# Designing a nanobody against an IclR-type helix-turn-helix protein

How can one binder cover exposed hydrocarbon while also satisfying the charged side chains and backbone groups around it? That is the problem posed by this site, a mixture of helix, strand and loop on an HTH iclR-type domain-containing protein from Pseudomonadota. The structures and binding effects described here, however reasonable they look, are computed and not measured.

Target, possibly a single domain of the protein: MATGKGTRVLKVFKALKAHPIIGLSNKEIADSLGISPSYVSRDLNDLIEEGLVMKLDNGNFAYSMRTLQIAERFRQQHEQLQERLKEISYRLEAGSKF

Starting nanobody: QVQLQESGGGSVQPGGSLTLSCAASGYTNDDYLDGWFRQAPGKENEGVAAILLDSGLTTYADSVKGRFTISRDNAKDTVYLRMNSLKPEDTAIYYCASLDMGSRSGIGRLYWGQGTQVTVSS

Here is the predicted structure of the unmutated complex.
Amino acid sequence: MATGKGTRVLKVFKALKAHPIIGLSNKEIADSLGISPSYVSRDLNDLIEEGLVMKLDNGNFAYSMRTLQIAERFRQQHEQLQERLKEISYRLEAGSKF
Amino acid sequence: QVQLQESGGGSVQPGGSLTLSCAASGYTNDDYLDGWFRQAPGKENEGVAAILLDSGLTTYADSVKGRFTISRDNAKDTVYLRMNSLKPEDTAIYYCASLDMGSRSGIGRLYWGQGTQVTVSS
């Protein structure tokens, strides 16, 4: 078994970044990864069970809101850290004038 | 039911700018991912940009990064796509889409606008 099931489910998860609104079908995912649709179906079911992926009314699969919220938390923390670094740099320059 | 109305399409010369609008109504929660898609003649439908309504998180296709900006006016429930440095390959029908990620059924519901034509030619 090449790379194992754990690696395969992560590849399925990463493929969904291509179409966050309309999603991807099982066939589109299977074709893009070169794996069987039955493996993709099982991987998608696992991801849905974990709340990371949701099914859409067009029959496709996309990231869940929880997945997007995780990504947003990271983005917000990174943005806040950058602003704090700018403030620290400004205060160091102002203080060094003494 | 979410209803979407696009406007702002038209013809421009290469290097020009255009702003598309998507007026929305019927949101039932805060958990929508809205975006713009385009389809050029003989090509597959392509996602262009998306915005998460509750946080303002945005994403862009590589082909438009640095040239296009998606934004939202919360007071008007309107999503915009500002398109700068337009190229002939940007010629397409542009569609607004809205994904309800918070539906009570747990199934994402996808809504589409009617499309608006953008033509970039000399």

Residues are numbered sequentially along each chain, not by an antibody scheme. At the outset, the binder's CDR2 lies against the target's helical residues Met65, Leu68, Glu72 and Arg75, while CDR3 follows the strand from Met54 to Leu56 and reaches Asp57. Several binder side chains gather around the target's Ile21 and Ile22. Each trial edits the reference, the best design so far.

1. D34W + L99V + L110K is predicted to diminish binding greatly, and yields no reliable complex. In the reference, CDR3's Leu99 and Leu110 both touch the target's Ile21, which CDR1's Asp34 only grazes. Shortening one leucine and charging the other may uncover this nonpolar patch, though the bulky tryptophan could also be responsible.

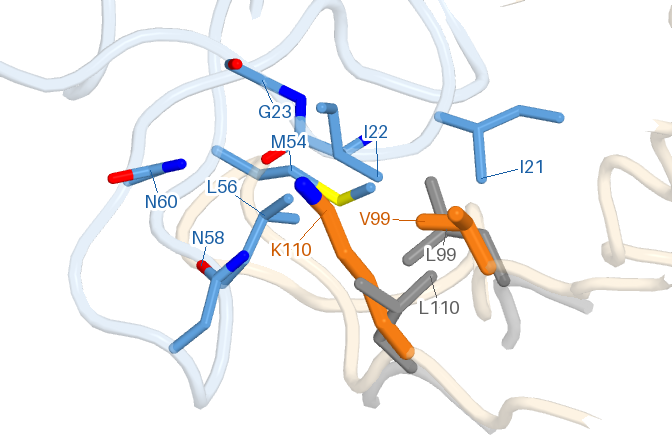
L110K and L99V are overlaid on the earlier pose near Ile21, Ile22 and Leu56, with old side chains gray, new ones orange and target residues blue. Throughout, dashed lines are the polar contacts of just the one model drawn; only those that persist from model to model count as bonds in the text.

2. L57V + G108A is far inferior by the score. Binder Leu57 had rested against the target's Glu72 and Arg75, and Gly108 had formed backbone hydrogen bonds with its Lys55 and Asp57. With no dependable pose, shorter reach at 57 cannot be separated from crowding at 108.

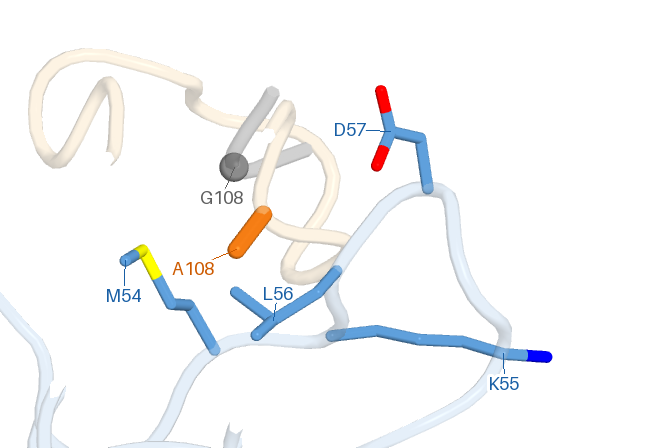
G108A is overlaid on the earlier pose beside target Met54, Lys55, Leu56 and Asp57.

3. G108S alone is much less likely to bind, by the model, and leaves the placement uncertain. Serine retains the backbone groups that bond to the target's Lys55 and Asp57, so the likely difficulty is the side chain itself: glycine fits spaces and backbone angles that other residues cannot.

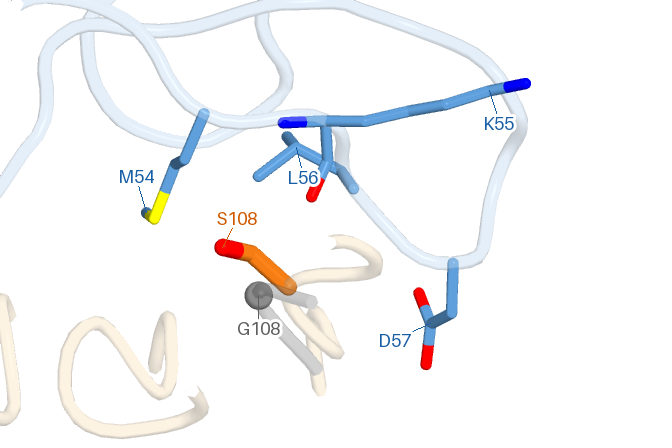
G108S is shown on the earlier pose with target Lys55, Leu56 and Asp57.

4. For D34V + S55H, predicted affinity is much lower. The binder loses an acid at the edge of the target's Ile21, and a ring replaces the small serine beside Glu72. The ring may crowd the helix, but no trustworthy structure emerges to test this.

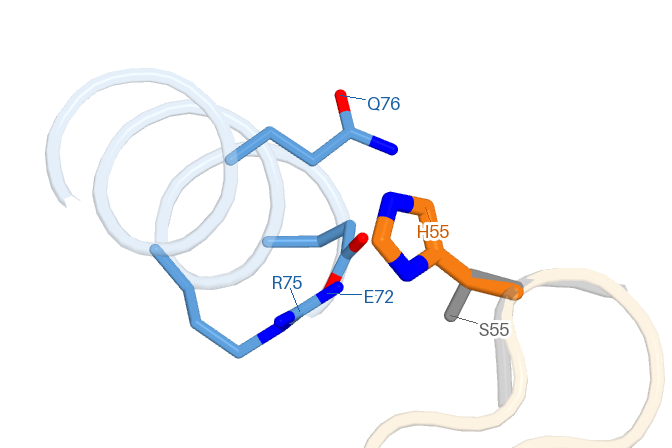
S55H is overlaid on the earlier pose near target Glu72, Arg75 and Gln76.

5. L99N + L110K is predicted to be harmful, with no settled pose. Binder Leu99 had covered the target's Ile21, Met54 and Leu56, and Leu110 its Ile21 and Ile22. Two polar replacements plausibly leave these side chains poorly covered. Lys110 recurs from trial 1, again without being isolated.

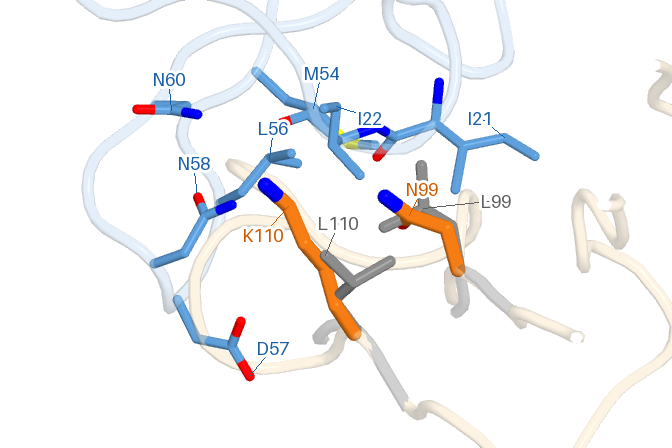
L110K and L99N are placed on the earlier pose near target Ile21, Ile22, Met54 and Leu56.

6. L33S + D54R + G108L is predicted to diminish binding sharply, and the binder cannot be placed reliably. Serine removes hydrocarbon that lay against the target's Pro20 and Ile21, arginine reverses a charge near its Met65, and leucine burdens the backbone pairing at 108. Any of these could contribute.

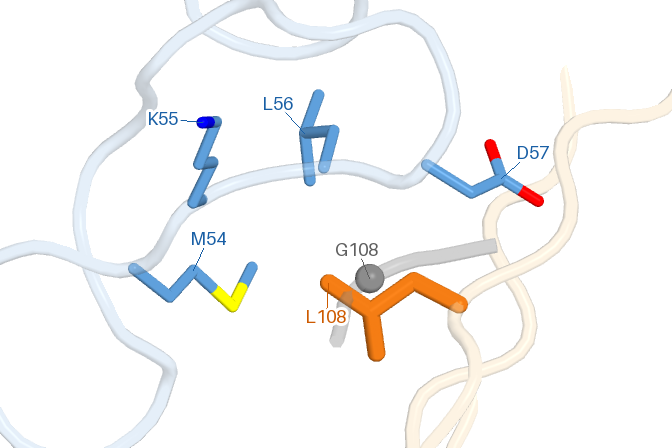
G108L is shown with target Met54, Lys55, Leu56 and Asp57.

7. D31Y is superior by the score and becomes the reference. This CDR1 position touches the target's Met65 both before and after. The partner is unchanged, but an aromatic ring probably suits methionine's nonpolar, polarizable side chain better than a carboxylate, which is costly to strip of water.

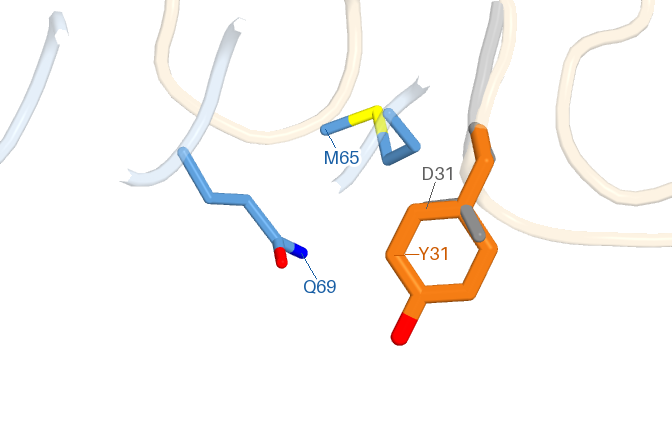
D31Y is shown beside target Met65 and Gln69.

8. A50L + L110F is predicted to be very harmful. Binder Ala50 and Leu110 both adjoin the target's Ile21, and both replacements add bulk while remaining hydrophobic. Overfilling is a reasonable inference, although there is no credible complex to inspect.

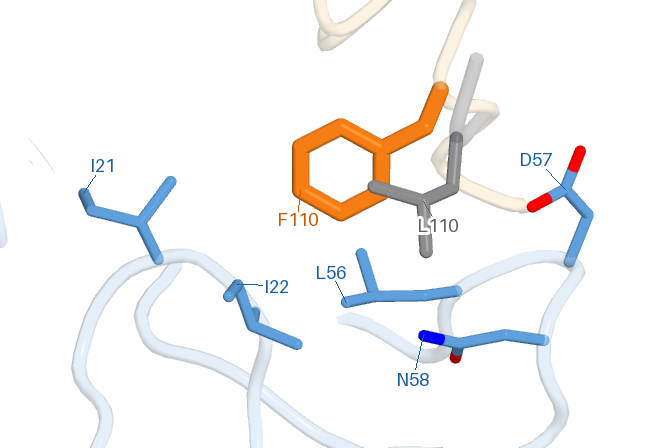
L110F is shown among target Ile21, Ile22, Leu56, Asp57 and Asn58.

9. With G35Q + G106V, predicted affinity is far lower and no convincing pose remains. Binder Gly35 only brushed the target's Ile21, and Gly106 its Met54 and Lys55. Such faint contacts do not explain the result; the glycines may instead provide clearance or loop shape.

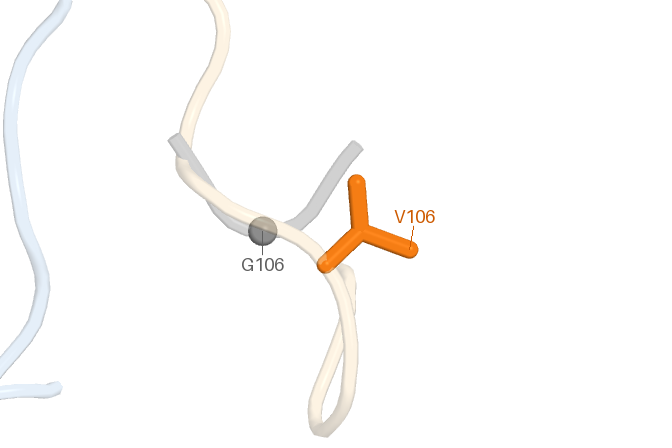
G106V is shown with no target residue close enough to draw.

10. G108L, now on its own, is far inferior by the score and gives no reliable placement. As with serine, adding a side chain probably obstructs the binder's close backbone approach to the target's Lys55 and Asp57.

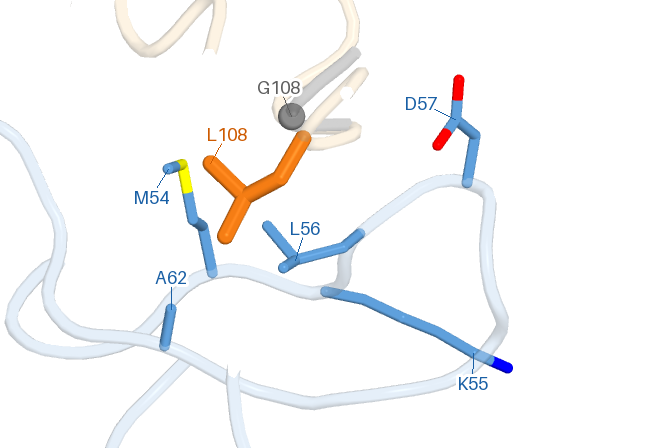
G108L is overlaid on the earlier pose near target Lys55, Leu56, Asp57 and Ala62.

11. L57F + R109H is predicted to boost binding, and both edits are carried forward. Binder Leu57 had only skimmed the target's Glu72 and Arg75 in the reference, whereas the broader Phe57 lies against both and reaches Ala71. His109 keeps arginine's contact with target Asp57 and adds a hydrogen bond. The binder's Thr58 backbone also bonds to Arg75, while its Ser55 loses packing against Glu72. Either edit could supply the gain.

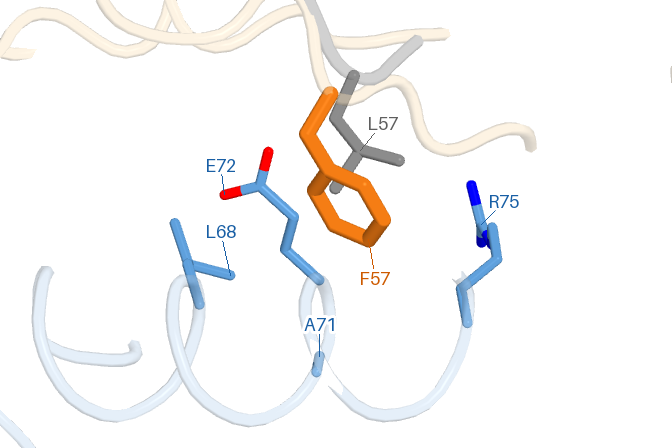
L57F is shown against target Leu68, Ala71, Glu72 and Arg75.

12. L33V + L53R is much less likely to bind, by the model. Binder Leu33 spanned the target's Pro20, Ile21 and Leu68; valine reaches only Ile21. Framework Phe37 gains contact with Ile21, but hydrogen bonds to the target's His19 and Glu72 disappear, as does Phe57's contact with Ala71. Position 53 has no consistent target contact in either form, so any effect of arginine is probably indirect.

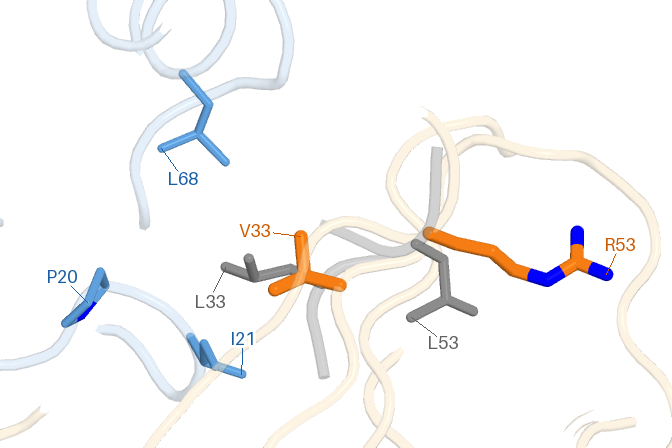
L33V and L53R are shown with target Pro20, Ile21 and Leu68.

13. For L52M + G106M + I107V, predicted affinity is lower. Binder Met52 keeps the target's Leu68 but loses Met65, and the shorter Val107 keeps Leu56 and Asp57 but loses Lys55. Met106 makes no lasting contact, and framework Trp112 leaves target Ile22. The cost may be spread across these losses.

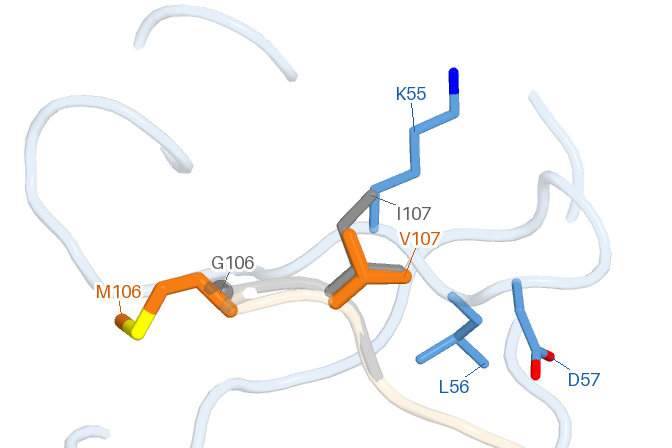
I107V and G106M are shown near target Lys55, Leu56 and Asp57.

14. D54N + T59L + L99K is predicted to be helpful and becomes the reference. Binder Lys99 preserves leucine's contacts with the target's Ile21, Met54 and Leu56 and adds hydrogen bonds to the backbone of Pro20 and Tyr63. Its long hydrocarbon stem can cover the patch while its amino group finds carbonyl partners. Leu59 settles against target Pro20, which threonine only grazed, and Asn54 brushes Met65. Binder Leu110 gains Leu56 and Asn58, while Met101 and His109 lose packing against Ser64 and Asp57, respectively. The credit belongs to the three edits together.

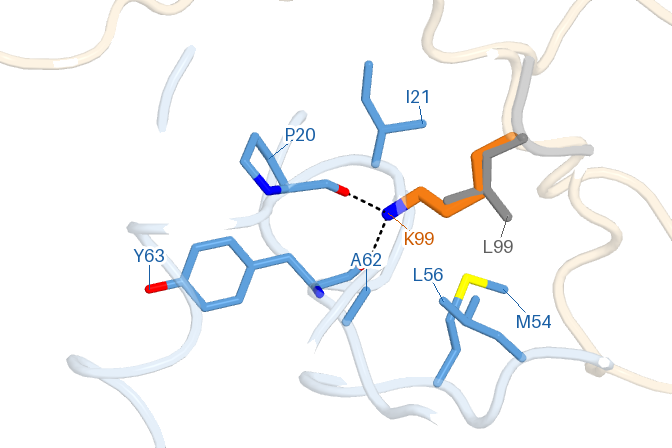
L99K is shown among target Pro20, Ile21, Met54, Leu56 and Tyr63.

15. G108N is inferior by the score. The backbone bonds to the target's Lys55 and Asp57 vanish, leaving asparagine only a glancing contact with Asp57. The binder's neighboring Ile107 also loses Lys55, Leu56 and Asp57, suggesting that one side chain displaces this stretch of CDR3.

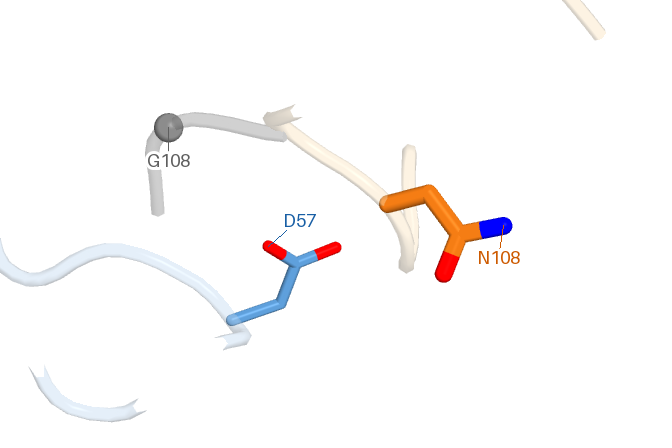
G108N is shown near target Asp57, with the old binder laid onto the new pose.

16. L33I + L52Y is predicted to diminish binding. Binder Ile33 retains the target's Ile21 and Leu68 but loses Pro20, while Tyr52 retains Leu68 but loses Met65. The backbone bond from binder Thr58 to Arg75 also goes. Leucine's shape, beyond its hydrophobicity, seems to matter at one or both positions.

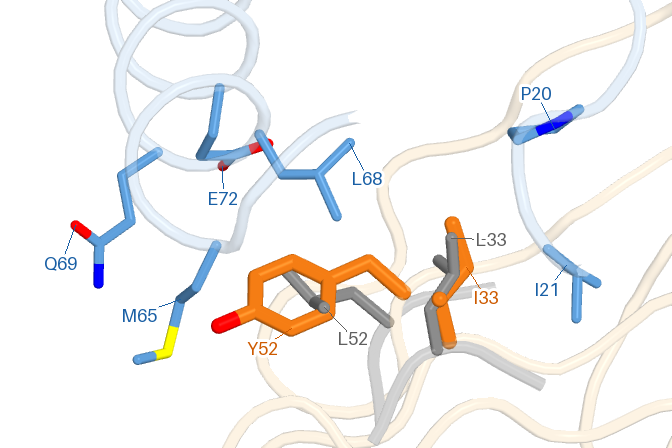
L33I and L52Y are shown with target Pro20, Ile21, Met65 and Leu68.

17. H109K is predicted to be harmless but no improvement, so His109 stays. Lysine gives up the hydrogen bond to the target's Asp57, and binder Lys99 loses contact with Met54. The contacts do not explain the even result, which suggests that histidine's bond is dispensable.

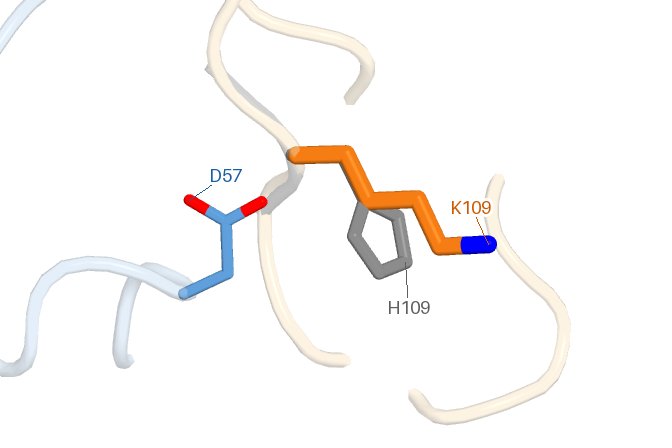
H109K is shown beside target Asp57.

18. With L33E + K99R + L110D, predicted affinity is much lower. Binder Glu33 loses the target's Pro20 and Ile21 and scarcely reaches Leu68. Asp110 keeps the backbone bond to Asp57 but none of leucine's packing. Arg99 stays against Met54 and Leu56, yet bonds to the Ile21 backbone instead of Pro20 and Tyr63. Binder Phe37 and Leu59 pick up Ile21, but bonds to His19 and Arg75 are lost. Two carboxylates beside a nonpolar patch are a likely liability.

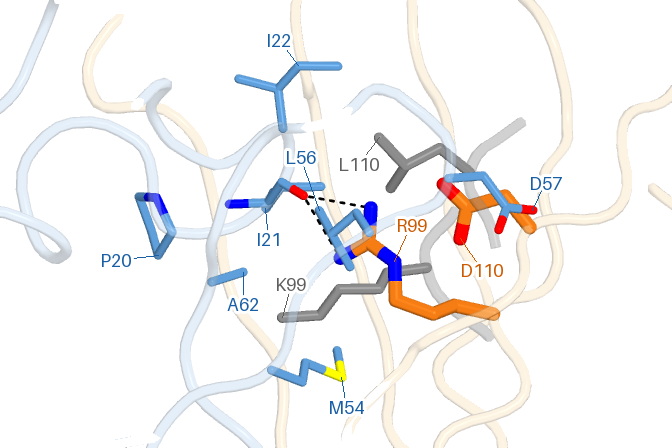
K99R and L110D are shown near target Pro20, Ile21, Ile22, Leu56 and Asp57.

19. A50L + L52D + F57R is predicted to be severely harmful, with no dependable complex. In the reference pose, binder Leu50 could crowd the target's Ile21, Asp52 would bring charge to Met65 and Leu68, and Arg57 would face Arg75 as well as Glu72. Their separate effects remain unresolved.

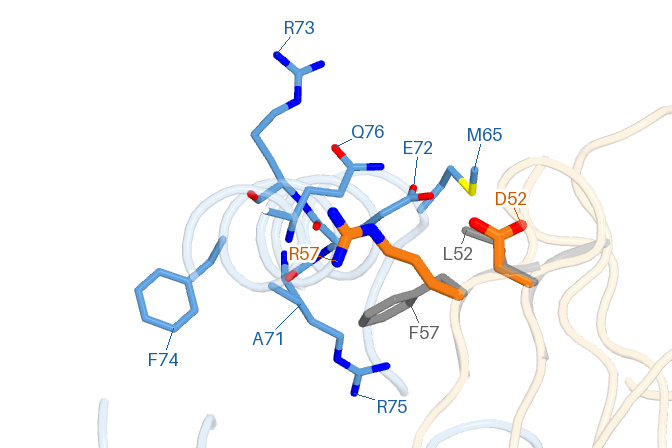
F57R and L52D are overlaid on the earlier pose near target Met65, Ala71, Glu72 and Arg75.

The best design is that of trial 14, carrying D31Y + D54N + L57F + T59L + L99K + R109H. Its modelled interface is confident, and it is far superior to the start by the score.

Final nanobody: QVQLQESGGGSVQPGGSLTLSCAASGYTNDYYLDGWFRQAPGKENEGVAAILLNSGFTLYADSVKGRFTISRDNAKDTVYLRMNSLKPEDTAIYYCASKDMGSRSGIGHLYWGQGTQVTVSS

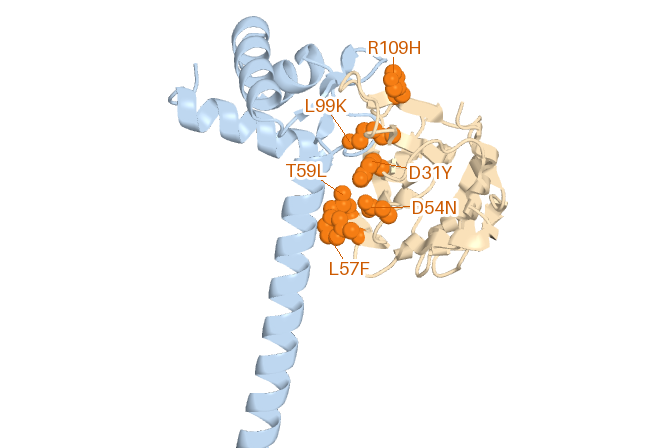
The final complex shows the target in pale blue, the binder in pale orange and side chains that differ from the start as orange spheres.

The predictions favor close nonpolar coverage of the target's Pro20, Ile21 and Ile22, supplied by binder Leu33, Phe37, Leu59, Leu110 and a small Ala50. Against the target's helix, they favor an aromatic ring at 31 for Met65, Leu52 and Met101 for Met65 and Leu68, and Phe57 beside Ala71, Glu72 and Arg75, with Ser55 and Thr58 providing hydrogen bonds. Along the strand, the clearest preference is glycine at 108, pairing with the backbone of Lys55 and Asp57 and flanked by Ile107. Position 109 accepts histidine or lysine, and position 99 accommodates a lysine whose stem covers hydrocarbon while its tip bonds to backbone.

Above all, the predictions argue against any side chain at 108. More tentatively, because these edits came in combinations, they disfavor added bulk at 50, replacing the leucines at 33, 52 and 110, and placing charge on the nonpolar surface without a partner to satisfy it.